The target was a putative pterin-4-alpha-carbinolamine dehydratase from Nonomuraea. Its site was a mostly helical surface, with hydrophobic side chains set among charged and polar ones.

Target sequence: MSEWKQEGEEIRRTVTAPDFPTAIRIVDEIAVKAEELNHHPDIDIRWRTLHLTLTTHDAGGLTDLDHQLAAIIDDIARKHGA

The binder was a 121-residue nanobody, starting from: QVQLVESGGRLVQTGGSLRLSCAASGDTISNYNVGWFRQAPGKEREFVAAIFWSDGDTYYADSVAGRFTISRDNAKNTVALQMNSLKPEDTAIYYCAAEDPGSKAGEYQYWGQGTQVTVSS

Structure prediction before any mutation:
Amino acid sequence: MSEWKQEGEEIRRTVTAPDFPTAIRIVDEIAVKAEELNHHPDIDIRWRTLHLTLTTHDAGGLTDLDHQLAAIIDDIARKHGA
Amino acid sequence: QVQLVESGGRLVQTGGSLRLSCAASGDTISNYNVGWFRQAPGKEREFVAAIFWSDGDTYYADSVAGRFTISRDNAKNTVALQMNSLKPEDTAIYYCAAEDPGSKAGEYQYWGQGTQVTVSS
């Protein structure tokens, strides 16, 4: 979780990819896993930089799924050179 | 409803290896996203590794990547965690957990009782 910063009831991270197509591939892989977990980040795409936010709205804060998806996102980013 | 039982936790020395097993009953383990989590005394439970039901893709926390391997054996209805190059920081109770991909709960629903792993200096 070292790349994620807690801001109230949310955690946020910025991911900068080597180029725009790679940023999109990262988003696509996140989307597949998020859908399977039925747990989705907010994603803001600025060229090759991703701003990601995680929380569990129904719980009013952070849950094990937020932390799991954060770690999965970190692994996806690492695998793509980001 | 799936029930999960972890086994294999024990005392090992730094640099050693250990294999944990998560046996499922009551349902087929490959229908679930399965994760390993761990909790050390005085710390929050943290994610270790996951294997996804649909494609068998695996994901690892940065702290264990390259050292741990999660795998699924559908014939035995088990998920395993192979832990190599163990460090004292890996000392924790390890939990197997399952998430039903069709669930809208936003949490892992099924948890094992945990198995203690202790890594000595």
């Amino acid at each position: 979780m070292s790349e994620w910063k807690q801001e109230g009831e949310e955690i946020r991270r910025t991911v900068t990819a080597p180029d725009f197509p790679t940023a999109i591939r990262i988003v696509d892989e996140i989307a597949v896993k998020a859908e399977e977990l039925n747990h989705h980040p907010d994603i803001d795409i600025r060229w090759r930089t991703l701003h990601l936010t995680l929380t569990t709205h129904d719980a009013g804060g952070l849950t094990d799924l937020d932390h799991q998806l954060a770690a999965i996102i970190d692994d996806i980013a690492r695998k793509h050179g980001a | 409803q799936v029930q999960l039982v972890e086994s294999g936790g024990r005392l090992v020395q730094t640099g050693g290896s250990l294999r944990l097993s998560c046996a499922a009953s009551g349902d087929t383990i490959s229908n679930y996203n399965v994760g390993w989590f761990r909790q050390a005394p005085g710390k929050e439970r943290e994610f270790v590794a996951a294997i996804f039901w649909s494609d068998g893709d695996t994901y690892y926390a940065d702290s264990v990547a390259g050292r741990f391997t999660i795998s699924r054996d559908n014939a035995k209805n088990t998920v395993a965690l192979q832990m190599n190059s163990l460090k004292p920081e890996d000392t924790a109770i390890y939990y197997c957990a399952a998430e039903d991909p069709g669930s809208k709960a936003g949490e892992y629903q099924y948890w094992g009782q945990g198995t203690q792993v202790t890594v000595s200096s």

Numbering runs sequentially along each chain, not by an antibody scheme. All structures and binding changes here were computed, and none was checked by measurement.

At the start, the nanobody's CDR2 lay across the target's K33, E36, L37 and I72. Its framework met target D64, Q68 and A71, and CDR3 reached N38, L65 and Q68. Each candidate was an edited copy of the incumbent, the best design so far.

The first candidate carried S54K in CDR2, and predicted binding was weaker. The serine had hydrogen-bonded to the target's E36. Lysine might seem a natural partner for glutamate, but this complex could not be modelled reliably, leaving the cause unclear.

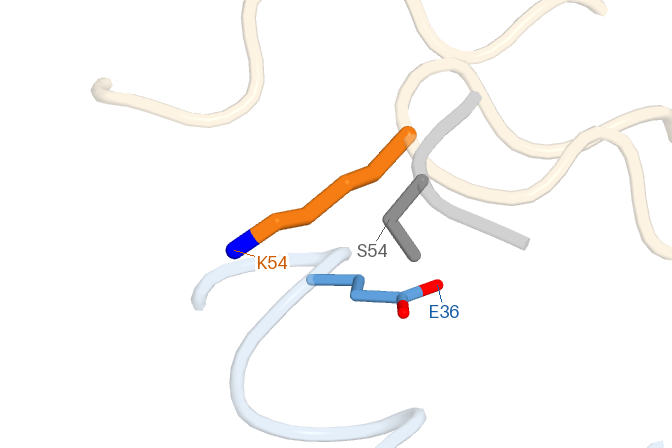
S54K beside target E36, with the old side chain in gray, the new one in orange and target residues in blue. The close-ups each come from a single predicted structure, whose polar contacts are dashed; the text goes by what most predictions agree on, which may be fewer bonds.

With E99L in CDR3, the candidate was predicted to bind tighter, and it became the incumbent. The glutamate had only grazed target E36 and L37, whereas leucine nestled against L37 and L65. Giving two leucines a hydrophobic partner, and withdrawing an acid from near E36, probably outweighed the loss of packing between binder D57 and target K33.

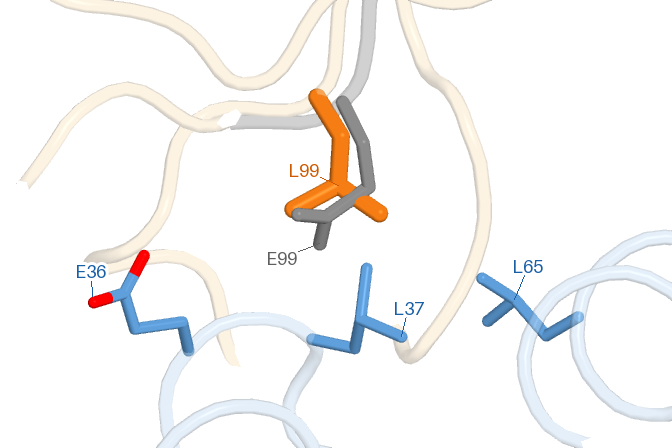
E99L with target E36, L37 and L65.

Once F52Y was in CDR2, computed affinity was about unchanged. Tyrosine kept the phenylalanine's contacts with target K33, E36, L37 and I72 and added a hydrogen bond to the K33 backbone. That bond may only have repaid the cost of taking a hydroxyl out of water.

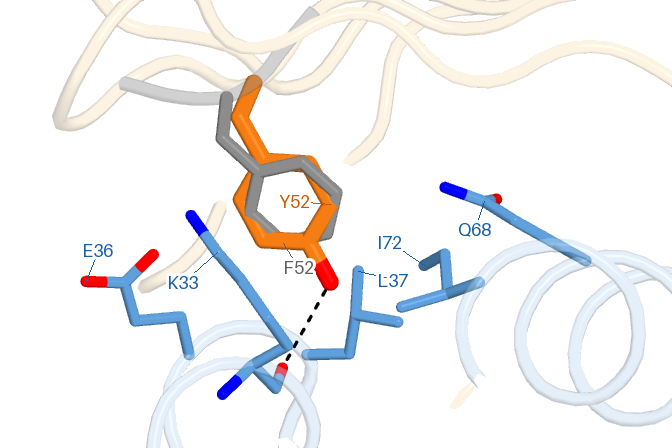
F52Y with target K33, E36, L37 and I72.

Predicted binding after A50H+D57T, both in CDR2, was weaker. The alanine had brushed the target's Q68, and the aspartate had formed a salt bridge with K33 while sitting near the like-charged E29. No trustworthy structure emerged, and either crowding by histidine or loss of the bridge could have been responsible.

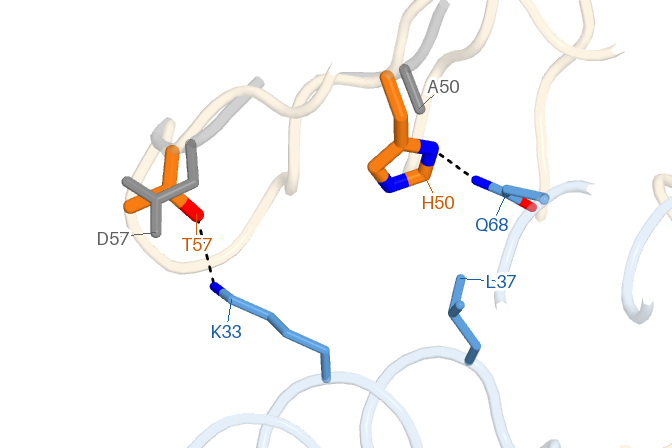
A50H+D57T with target K33, L37 and Q68.

The Y59L candidate, also edited in CDR2, was predicted to bind far more weakly than the incumbent. The tyrosine had rested against target K33, I72 and D75, while the leucine version found no dependable placement. Hydrophobicity alone apparently could not replace a flat ring with a polar tip.

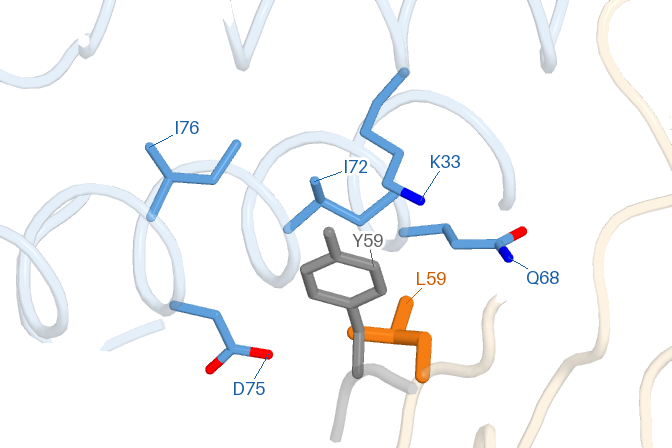
Y59L with target K33, I72 and D75.

With G106P+E107R in CDR3, expected affinity stayed about level. Both positions skimmed the target's L65 before and after, and proline traded the glycine's faint contacts with L37 and N38 for one with D58. Binder L99 lost its packing against L37, yet even that and a charge reversal made little net difference.

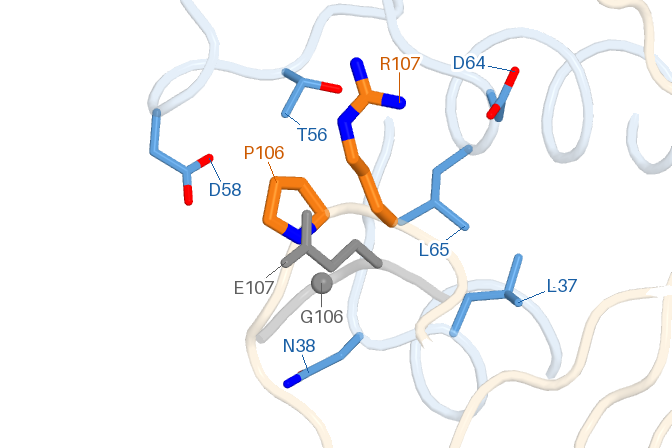
G106P+E107R with target L37, N38, D58 and L65.

Modelled binding after S54K+A105P was about the same as the incumbent's. Lysine replaced the serine's hydrogen bond to target E36 with a glancing contact. In CDR3, proline just reached target N38, where alanine had touched nothing consistently. Neither new residue gained much purchase, and the pair was not kept.

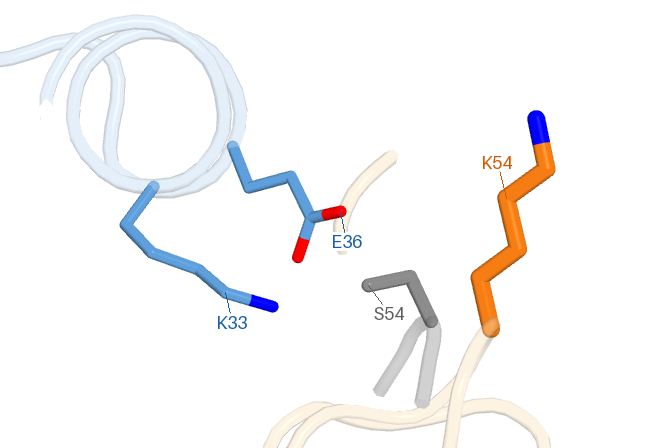
The S54K edit of this pair, with target K33 and E36.

The D55T candidate, edited in CDR2, was predicted to bind about as well as the incumbent. The aspartate's salt bridge to target K33 gave way to slight contact from threonine. The bridge may have been worth little, perhaps because binder D57 also paired with that lysine.

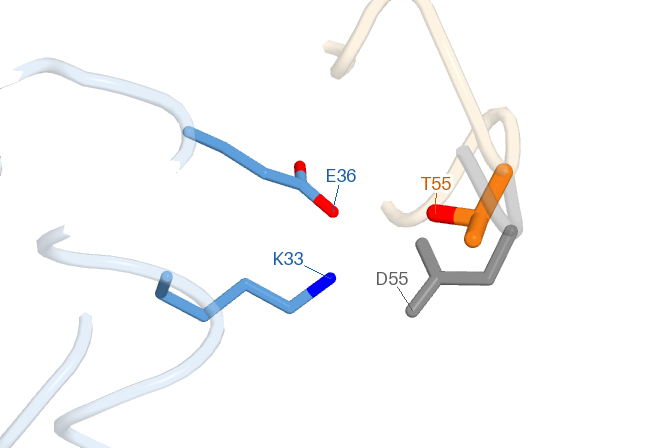
D55T with target K33 and E36.

Once F52R was in the sequence, computed affinity was far lower. The phenylalanine had covered target L37 and I72 along with K33 and E36, and arginine yielded no credible complex. Placing a positive charge against hydrophobic residues and beside a lysine was a likely cause.

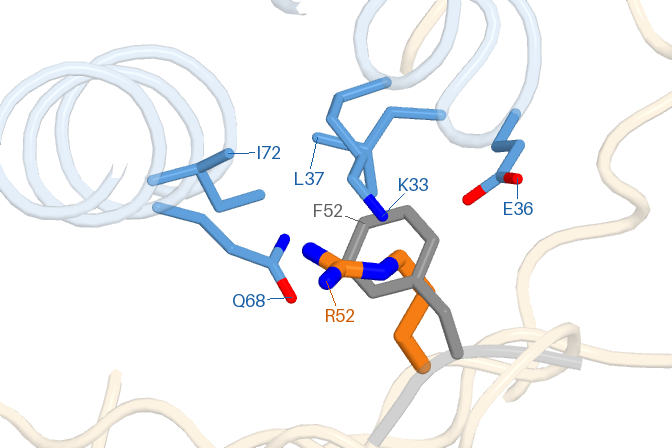
F52R with target K33, E36, L37 and I72.

Predicted binding after N33T+Y59W was far weaker. In the incumbent, the binder's N33 in CDR1 had lightly touched target E36 and L37, and its Y59 had lain against K33, I72 and D75. Tryptophan may have been too bulky, but with two edits and no reliable structure, neither could be singled out.

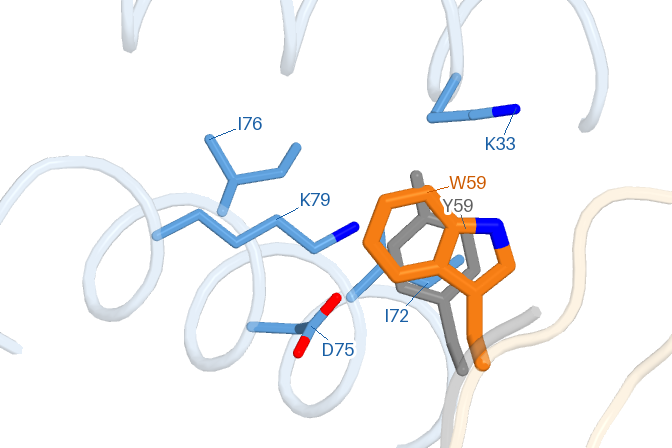
The Y59W edit of this pair, with target K33, I72 and D75.

The F52Y+S54H candidate was predicted to bind more weakly, and its position on the target was uncertain. Since F52Y alone had been neutral on this incumbent, suspicion fell on replacing the serine that hydrogen-bonded to target E36, or on the combination of two rings.

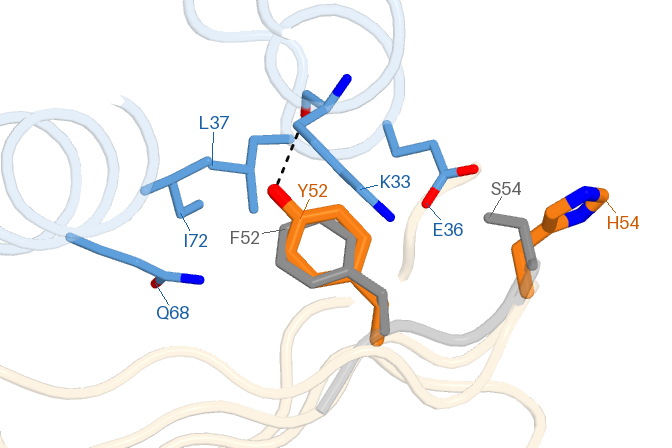
F52Y+S54H with target K33, E36, L37 and I72.

With A50L+F52L, expected affinity was higher, and this candidate became the incumbent. Binder L50 pressed against target Q68, which alanine had scarcely reached. L52 made only light contact with K33, E36 and L37, giving up the ring's hold on I72, and binder Y59 lost its packing against K33. Shifting bulk from position 52 to 50 may have improved the fit, though neither edit was tested alone.

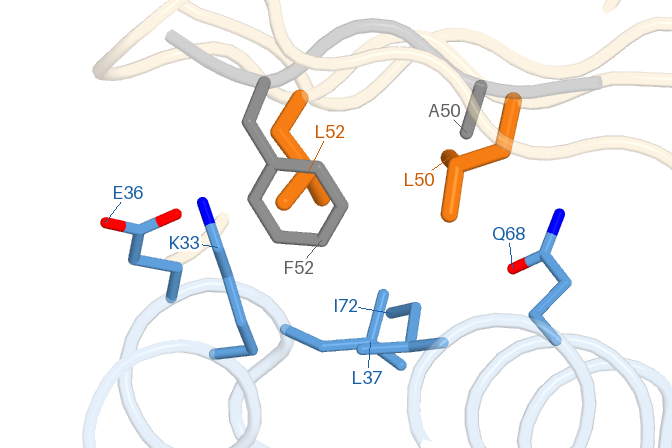
A50L+F52L with target K33, E36, L37, Q68 and I72.

Modelled binding after L50F was essentially the same. Phenylalanine kept the contact with target Q68 and extended to I72, while binder D62 picked up M1 and a hydrogen bond to the S2 backbone. The extra contacts brought no clear gain, suggesting that leucine already filled the space well enough.

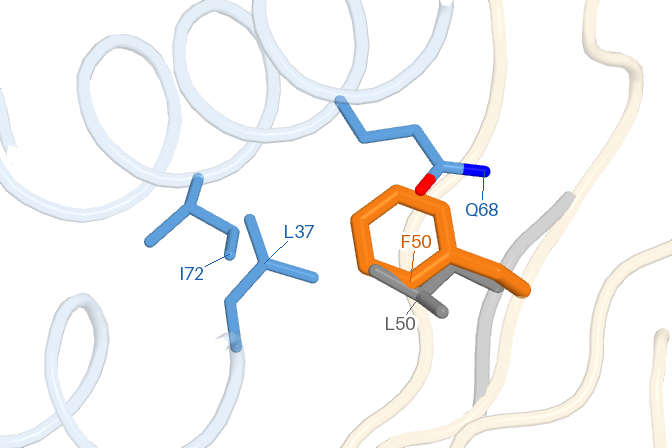
L50F with target L37, Q68 and I72.

The L50S candidate was predicted to bind more weakly than the incumbent. Serine still met target Q68 and even hydrogen-bonded to it. Elsewhere, binder S54, Y59 and D62 gained contacts, including a salt bridge from D62 to target R78, while binder N33 lost its hydrogen bond to the E36 backbone. Nonpolar bulk at position 50 seemed to matter more than added polar bonds.

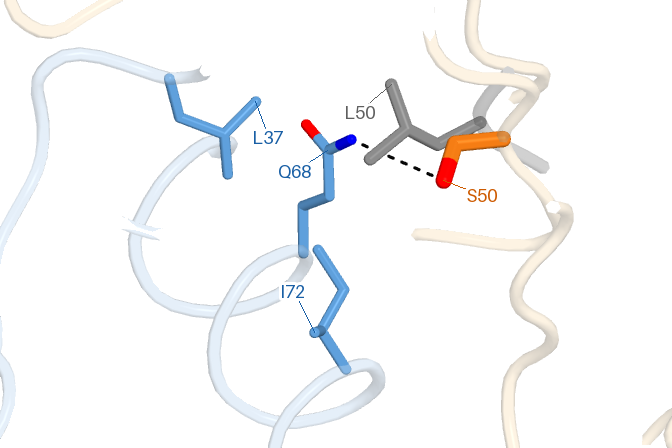
L50S with target L37, Q68 and I72.

Once Y59Q was in the sequence, computed affinity was far lower, and no convincing arrangement was found. The tyrosine had been lying against target I72 and D75. Glutamine offered hydrogen bonding without a ring, so polarity alone appeared no better a substitute than leucine had been.

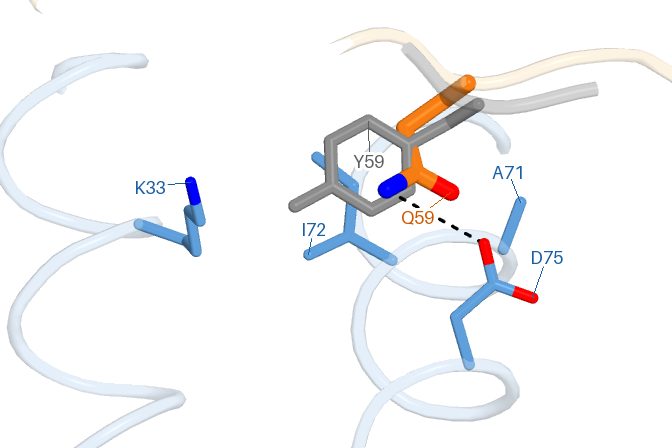
Y59Q with target K33, I72 and D75.

Predicted binding after S54K, now alongside L50, L52 and L99, was far stronger, and this candidate became the incumbent. Lysine lost the serine's hydrogen bond to target E36 but stayed against that residue, with no salt bridge seen. Binder L52 settled onto target L37, and the backbones of binder D55 and P101 gained hydrogen bonds to E36 and N38, respectively. The same edit had been unfavorable on the starting design and neutral when paired with A105P, so its benefit probably depended on how the reshaped CDR2 could seat itself.

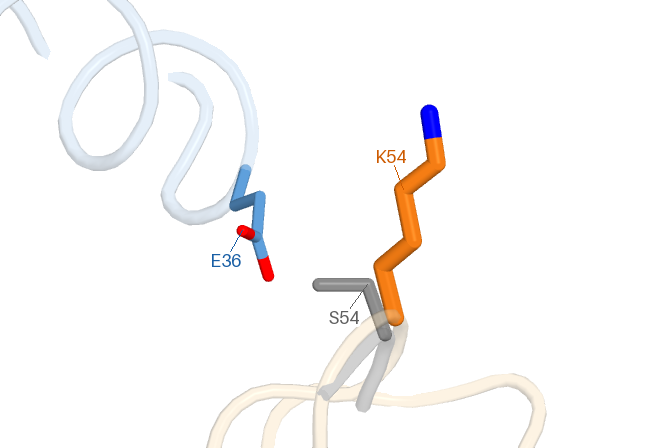
S54K beside target E36.

The L52P candidate was predicted to bind far more weakly and could not be placed with any certainty. The leucine had rested against target E36 and L37. Proline has less reach, restricts the backbone and lacks an amide hydrogen, so it may have distorted CDR2.

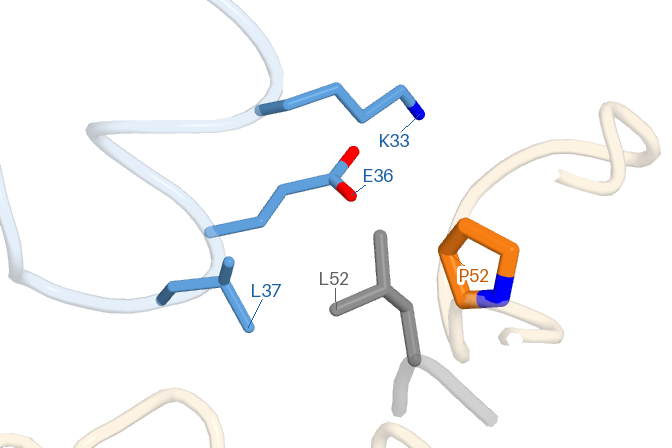
L52P with target K33, E36 and L37.

The best design overall carried A50L+F52L+S54K+E99L. It was predicted to bind far better than the start, with a confidently modelled interface.

Final sequence: QVQLVESGGRLVQTGGSLRLSCAASGDTISNYNVGWFRQAPGKEREFVALILWKDGDTYYADSVAGRFTISRDNAKNTVALQMNSLKPEDTAIYYCAALDPGSKAGEYQYWGQGTQVTVSS

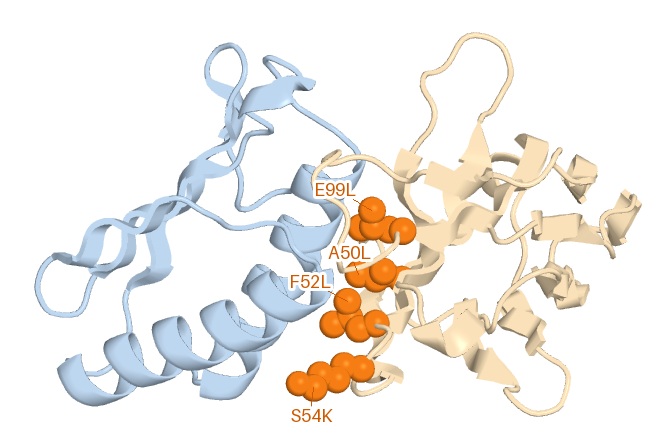
The final complex, with the target in pale blue, the binder in pale orange and the side chains that differ from the start as orange spheres.

For this target, the predictions favored hydrophobic side chains at three binder positions: leucine at 99 against target L65, leucine or phenylalanine at 50 against Q68, and leucine at 52 against E36 and L37. Phenylalanine and tyrosine had been interchangeable at 52 while alanine occupied 50. They also favored keeping the binder's Y59 against I72 and D75, since every candidate that replaced it fared far worse. Lysine at 54, beside E36, was favored only once all three leucines were present.

Around that core, binder D55 and D57 formed salt bridges with target K33, though the one from D55 looked dispensable when tested. Binder N33 and W53 hydrogen-bonded to the E36 backbone, and the P101 and S103 backbones bonded to N38. Binder F37 and R45 met target D64, while F47 and Y108 flanked Q68. Most of these supporting positions were never varied.

The predictions argued against arginine or proline at 52, serine at 50, and trading away the tyrosine at 59. They gave little reason to chase extra hydrogen bonds or to edit the glancing CDR3 positions 105 to 107, and favored judging each side chain together with its neighbors.